The target is an alpha-amylase domain-containing protein from Halobacteriales.

Target sequence: RNLAGGETYWRHADSDLGVYERYNNLLVGINNGGSSRTQSVYTSWTNTTLHDYSGTAGDVTTDGSGWVDITVPSEGWVFYAPN

Starting binder sequence: MSEKVREELREVVKDPSISERNKEIARQLLEGKPVYLDDGNKPMKLEPKDGYLYLVMDDPQYGFKAFRLVNKLDQFFKYIN

Folding the sequences together gives this model.
């Protein structure tokens, strides 16, 4: 199944950390920094458990307004999807 | 791109769990060609440059950013595109 479909929405970006959503399919975090980062981001999913396909940070659950905290390891990635 | 990154891309091309679309992207990157990942309104591409492979974005809110894809490229190609 192709999880990379949908329009790209950047939910956060700074010099070290980028977080984007492929609308309704995938949330991706990329950290080029030297420290682990936890970042609160808006998503299209409310009250939804997102499964960590990268296997590094573990599952997260969005709140009723669509916000979630994700933790991205230094020099690492996370990939989340609702299934 | 560094030889380490090239080796990771060659492993992507050989991995039977990776889609043919994503293998073709890896092949074009091995040729040194940038590849656009998003058919939508906001450009996003993979670009080999200066020893690295970059995920490049240009967004009205966040501006221009580039993020190095330095580890686990097989996971990128399995899940992201």
């Amino acid at each position: 199944r192709n999880l990379a479909g949908g329009e790209t929405y950047w939910r956060h970006a700074d010099s070290d950390l980028g977080v984007y959503e492929r609308y309704n399919n995938l949330l991706v975090g990329i950290n080029n920094g030297g420290s682990s980062r936890t970042q609160s981001v808006y998503t299209s999913w409310t009250n939804t458990t997102l499964h960590d396909y990268s296997g590094t940070a573990g599952d997260v659950t969005t709140d009723g307004s669509g916000w979630v905290d994700i933790t991205v390891p230094s020099e690492g990635w996370v990939f989340y999807a609702p299934n | 791109m560094s030889e380490k990154v090239r080796e990771e891309l060659r492993e992507v091309v050989k991995d039977p769990s990776i889609s043919e679309r994503n293998k073709e992207i890896a092949r074009q990157l091995l040729e040194g060609k940038p590849v656009y990942l998003d058919d939508g309104n906001k450009p996003m591409k993979l670009e080999p440059k200066d020893g690295y492979l970059y995920l490049v974005m240009d967004d009205p809110q966040y501006g221009f950013k580039a993020f190095r894809l330095v580890n686990k490229l097989d996971q990128f190609f399995k899940y992201i595109n």

All structures and changes in binding described here are computed predictions, and none has been measured.

What happens when the starting binder takes two edits, D to N at position 58 in its second strand and Y to L at position 79 in its third helix?

Prediction: Affinity rises. Residue 58 has no lasting contact with the target in either form, while L79 lies against the target's Y53 and F79 just as the tyrosine does. An aliphatic side chain evidently can serve this aromatic patch, but the contacts do not explain the gain or show which edit provides it. This design becomes the parent sequence.

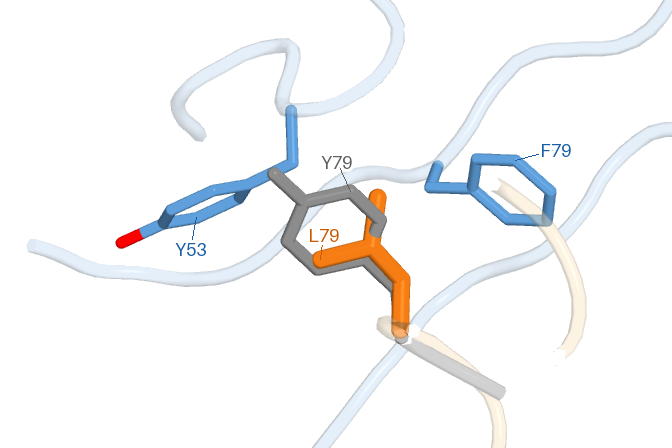
Y to L at position 79 beside the target's Y53 and F79, with the old side chain gray, the new one orange and target residues blue. Each close-up shows one of several predicted models, with close polar atoms joined by dashes; the text follows the consensus of the predictions, so the two can differ.

How does the binder respond to Y to N at position 62, in its third strand?

Prediction: The edit is harmful. The tyrosine spans the target's W10, R11, H12 and A13 and hydrogen-bonds to the backbone of R11. Asparagine touches only A13, so it is probably too short to cover this stretch of strand. The parent sequence stays.

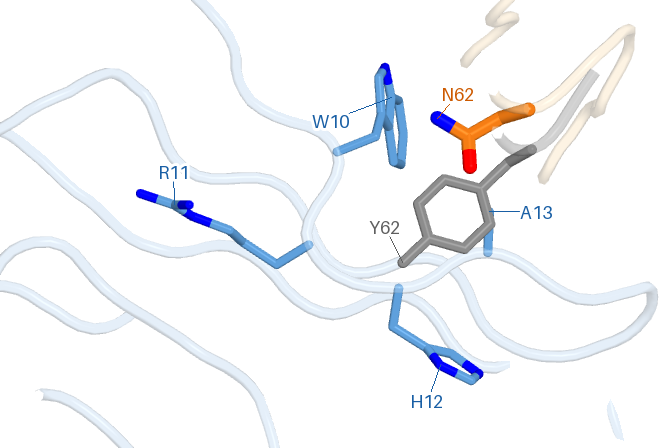
Y to N at position 62, with the target's W10, R11, H12 and A13.

What about K to T at position 65, in the same strand, together with L to I at position 79?

Prediction: Affinity falls sharply, and the pair is dropped. The long lysine rests on the target's A13 and D14, whereas threonine only grazes A13. Isoleucine keeps the target's F79 and trades Y53 for L26. Lost reach at position 65 is a plausible cause, though the two effects cannot be separated.

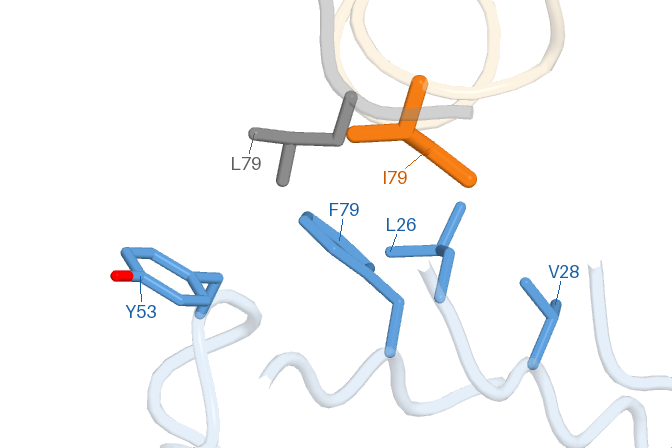
L to I at position 79, with the target's L26, V28, Y53 and F79.

Suppose two binder loops change, with D to I at position 39 and L to S at position 69. What follows?

Prediction: The combination is highly damaging and is discarded. In the parent sequence, D39 has no regular partner and L69 leans on the target's W77. The new design cannot be placed on the target with confidence, so its contacts are unknown. A small polar serine may suit that tryptophan poorly, but the isoleucine could also be responsible.

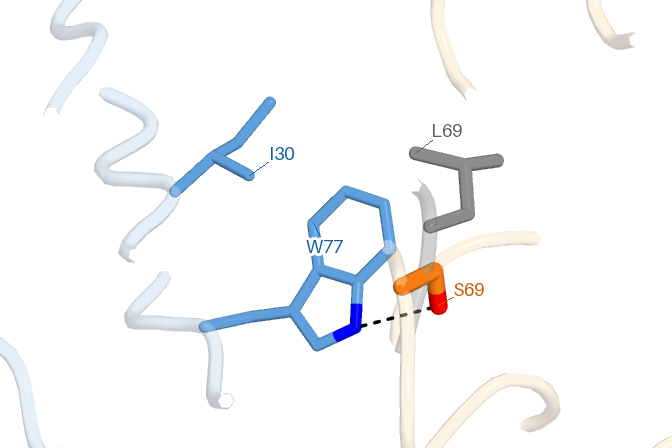
L to S at position 69, with the target's I30 and W77.

Does D to N at position 39, made alone, alter the picture?

Prediction: The edit is harmless, with no clear gain. Neither side chain holds a consistent contact with the target, which suggests that the negative charge here matters little. The parent sequence is unchanged.

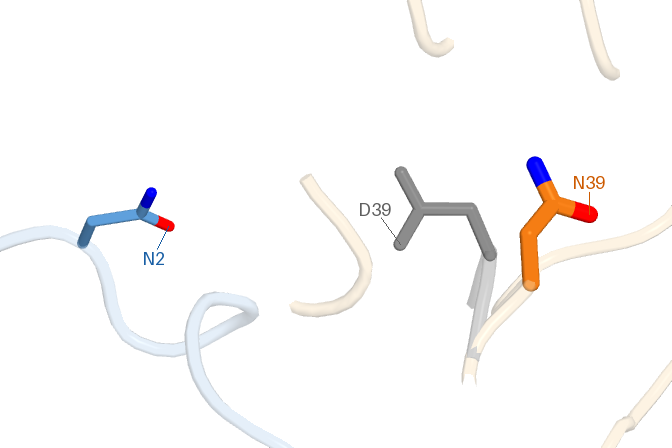
D to N at position 39, with the target's N2.

What comes of R to F at position 21, in the binder's second helix?

Prediction: Affinity stays about level. Arginine lies against the target's N2, while phenylalanine merely brushes L3, so the ring appears to find little surface to bury. Elsewhere, the binder's L69 shifts from the target's W77 to I30 and its Q75 loses a hydrogen bond to S54, at no evident net cost. The edit is not kept.

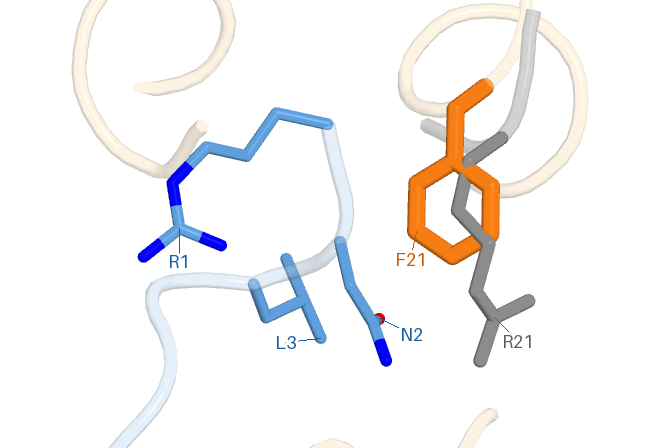
R to F at position 21, with the target's R1, N2 and L3.

How does K to H at position 65 compare with the parent sequence?

Prediction: It is tolerated, though without enough benefit to be adopted. Histidine preserves the lysine's contacts with the target's A13 and D14 and adds a hydrogen bond to the D14 backbone. Reaching both residues, which threonine fails to do, may matter more than carrying a full positive charge.

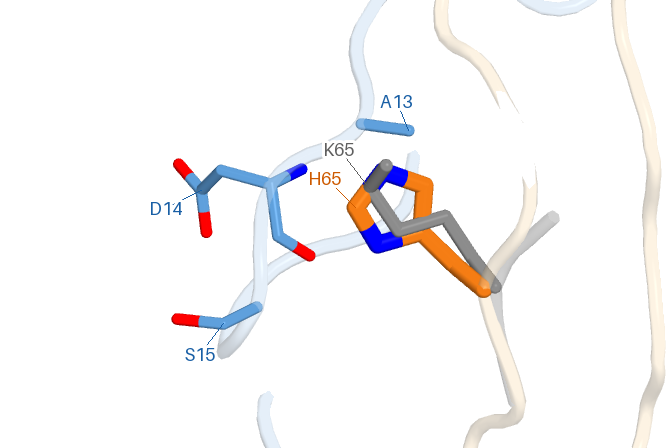
K to H at position 65, with the target's A13, D14 and S15.

What is the effect of L to I at position 69 with K to L at position 72, both in the loop before the binder's third helix?

Prediction: Affinity hardly moves. Isoleucine maintains the contact with the target's W77, and L72 settles against the same ring, which lysine only skims. Meanwhile the binder's V70 leaves the target's G76, and its Q75 loses the bond to S54. These shifts may cancel out, and the parent sequence stands.

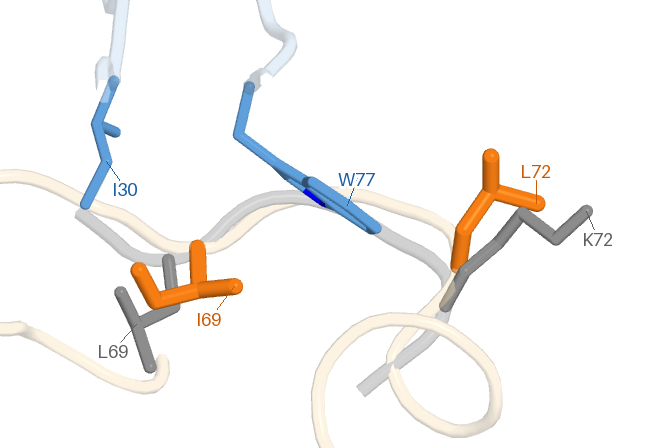
L to I at position 69 and K to L at position 72, with the target's I30 and W77.

Where does the design land with L to F at position 37, in a loop, and M to Q at position 57, in the second strand?

Prediction: The pair is harmless but offers no advantage, and is set aside. Residue 37 moves from the target's L3 to A4, while the binder's E24 and V35 pick up L3. Glutamine lies on the target's W10 as methionine does, suggesting that a polar side chain of similar length can fill this spot.

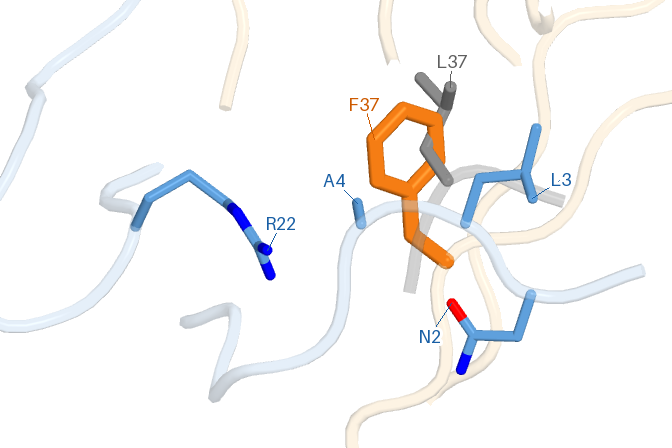
L to F at position 37, with the target's N2, L3, A4 and R22.

What do L to A at position 69 and L to E at position 79 do together?

Prediction: Affinity falls, so neither is retained. Alanine lacks the leucine's contact with the target's W77 and finds no replacement. Glutamate still meets the target's Y53 and F79, but sets a charge against an aromatic surface, where shedding water is costly. Either edit could account for the decline.

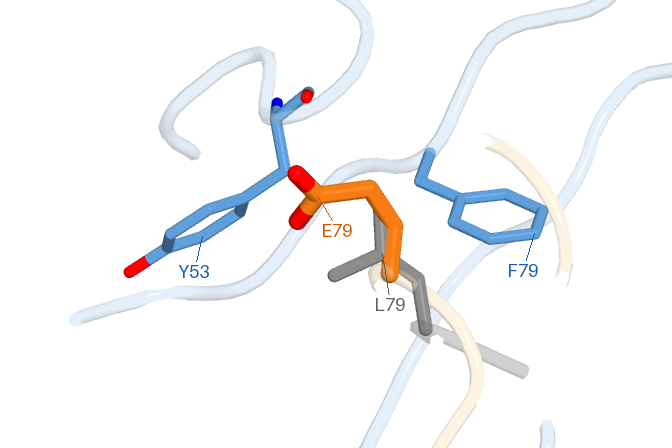
L to E at position 79, with the target's Y53 and F79.

How does the binder fare with D to T at position 74, in its third helix?

Prediction: The edit is advantageous. Neither residue makes a sustained contact with the target, but the binder's nearby N71 now rests on the target's W77. The effect is presumably indirect, perhaps through the way the helix and the preceding loop settle. This design is the new parent sequence.

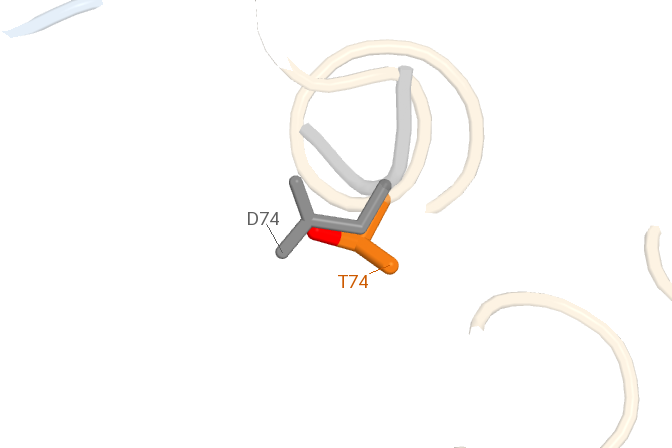
D to T at position 74, with no target residue near enough to be drawn.

What results from K to I at position 42, in the loop before the binder's first strand?

Prediction: Affinity drops, and the edit is left behind. Lysine only grazes the target's T8 and Y9, whereas isoleucine presses against W10. Elsewhere, however, the binder's L69 and N71 lose the target's W77, and its V70 loses G76. The new hydrophobic contact may come at the price of a poorer overall fit.

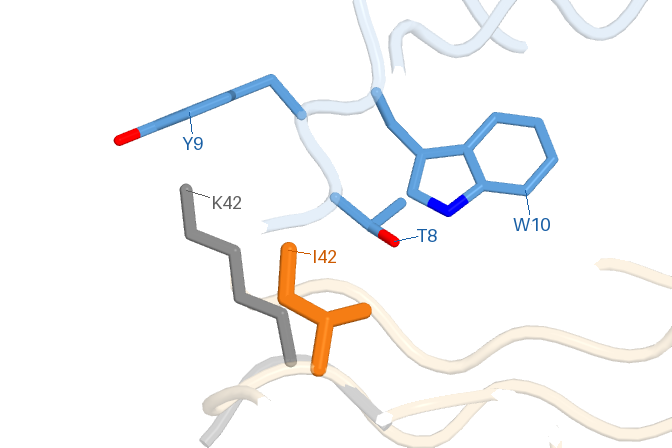
K to I at position 42, with the target's T8, Y9 and W10.

What if R to L at position 68, in the third strand, is paired with N to H at position 71, in the following loop?

Prediction: The result is very damaging. Leucine keeps the backbone hydrogen bond to the target's N32, but loses arginine's packing on that residue and its salt bridge with E75. Histidine makes only glancing contact with the target's E75 and W77, giving up the asparagine's seat on the tryptophan. Losing the charge pair is a likely contributor, although neither edit is tested alone. The parent sequence remains.

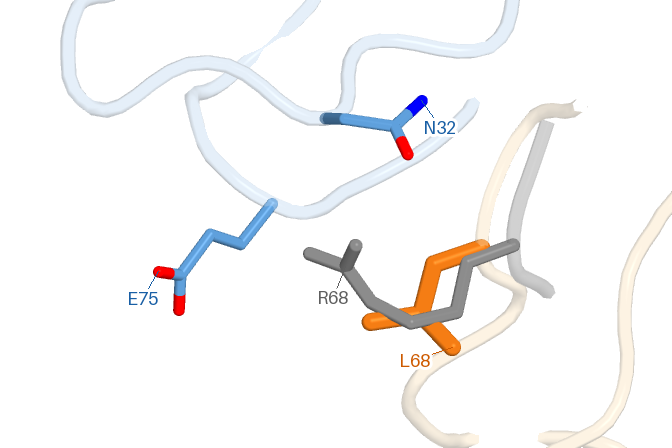
R to L at position 68, with the target's N32 and E75.

What happens with L to E at position 46, in the first strand, and Q to M at position 75, in the third helix?

Prediction: Affinity falls steeply, and both edits are rejected. Glutamine hydrogen-bonds to the target's W77 and the backbone of S54, and lies against S54 and F79. Methionine retains only a nonpolar contact with W77. Residue 46 has no stable target contact either way, but a charge there could disturb the binder's own fold, and its neighbor M44 does lose the target's T8 and W10.

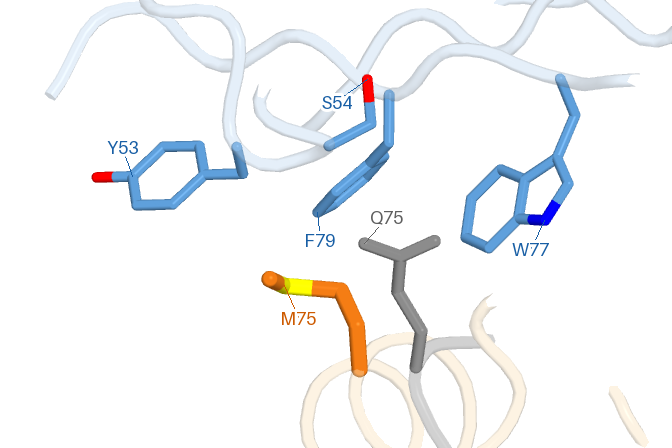
Q to M at position 75, with the target's Y53, S54, W77 and F79.

How do L to I at position 79 and N to D at position 81, the binder's C-terminal residue, work out?

Prediction: Together they are helpful. In this parent sequence L79 touches only the target's F79, while isoleucine also reaches L3 and L26. Aspartate exchanges a backbone hydrogen bond with the target's L3 for a salt bridge with R22, and the backbone of the binder's I80 also bonds to R22. Both fuller packing and charge pairing may contribute. Isoleucine's presence here also casts more suspicion on T65 in the earlier pairing. This design becomes the parent sequence.

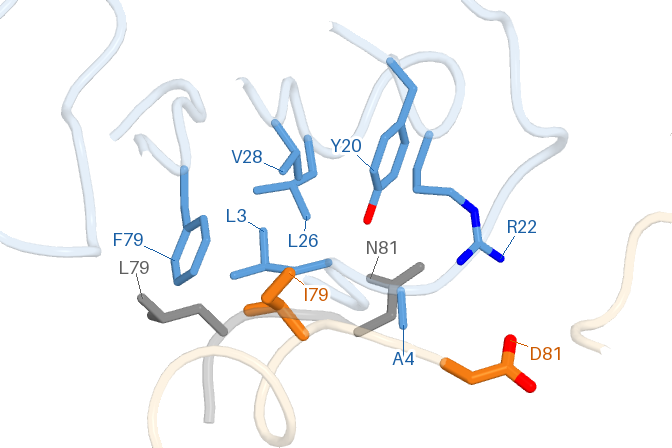
L to I at position 79 and N to D at position 81, with target residues including L3, R22, L26 and F79.

What is the outcome of V to I at position 70, in a loop, with Q to L at position 75?

Prediction: They are strongly harmful and are not carried forward. Isoleucine keeps the valine's contact with the target's E75 but loses G76. Leucine lies against the target's W77 and F79, yet cannot make either of glutamine's hydrogen bonds. Both designs that replace Q75 with a nonpolar residue suffer badly, which points to a need for its amide, although each carries a second edit.

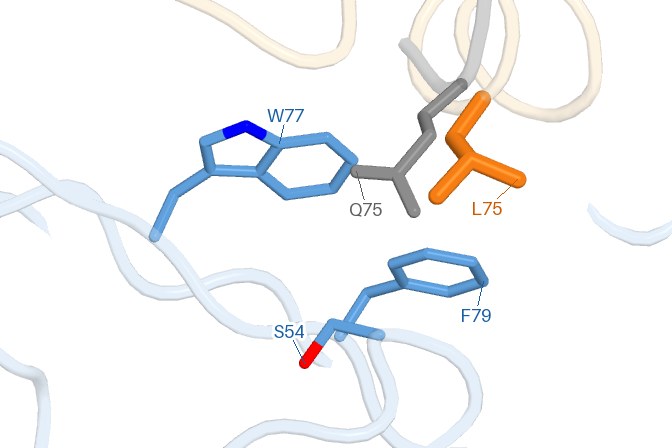
Q to L at position 75, with the target's S54, W77 and F79.

The best design overall carries D to N at position 58, D to T at position 74, Y to I at position 79 (by way of L) and N to D at position 81. Its predicted affinity is far above that of the starting binder, and its interface is modelled with confidence.

Final binder sequence: MSEKVREELREVVKDPSISERNKEIARQLLEGKPVYLDDGNKPMKLEPKDGYLYLVMNDPQYGFKAFRLVNKLTQFFKIID

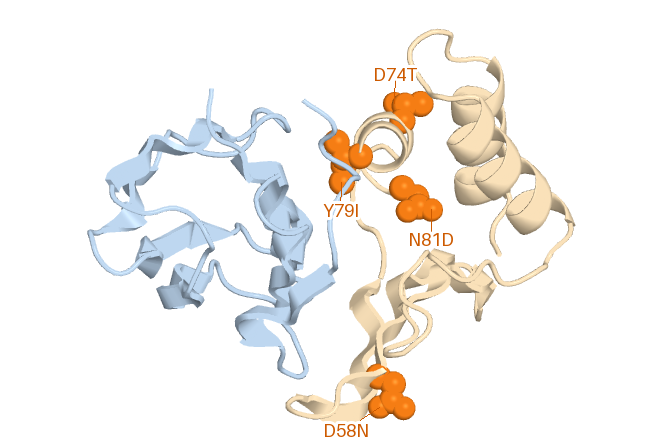
The final complex, with the target pale blue, the binder pale orange and side chains that differ from the start as orange spheres.

On this target, the predictions favor broad hydrophobic coverage supported by a few polar anchors. Around the target's W10, the binder uses M44, L55, M57 and F67, along with a large aromatic residue at position 62 that spans W10 to A13. Position 65 suits lysine or histidine, either of which reaches the target's A13 and D14. Around the target's W77 and F79, the favored arrangement is leucine or isoleucine at binder position 69, F76, and an aliphatic residue at position 79, with the noncontacting position 74 better as threonine than aspartate.

The favored polar anchors, all inferred from paired edits, are arginine at binder position 68 for the target's E75, glutamine at position 75 for its S54 and W77, and aspartate at position 81 for its R22. The predictions argue against asparagine at position 62 and isoleucine at position 42. Less directly, they warn against small side chains at positions 65 and 69, a negative charge at positions 46 and 79, and nonpolar replacements at positions 68 and 75.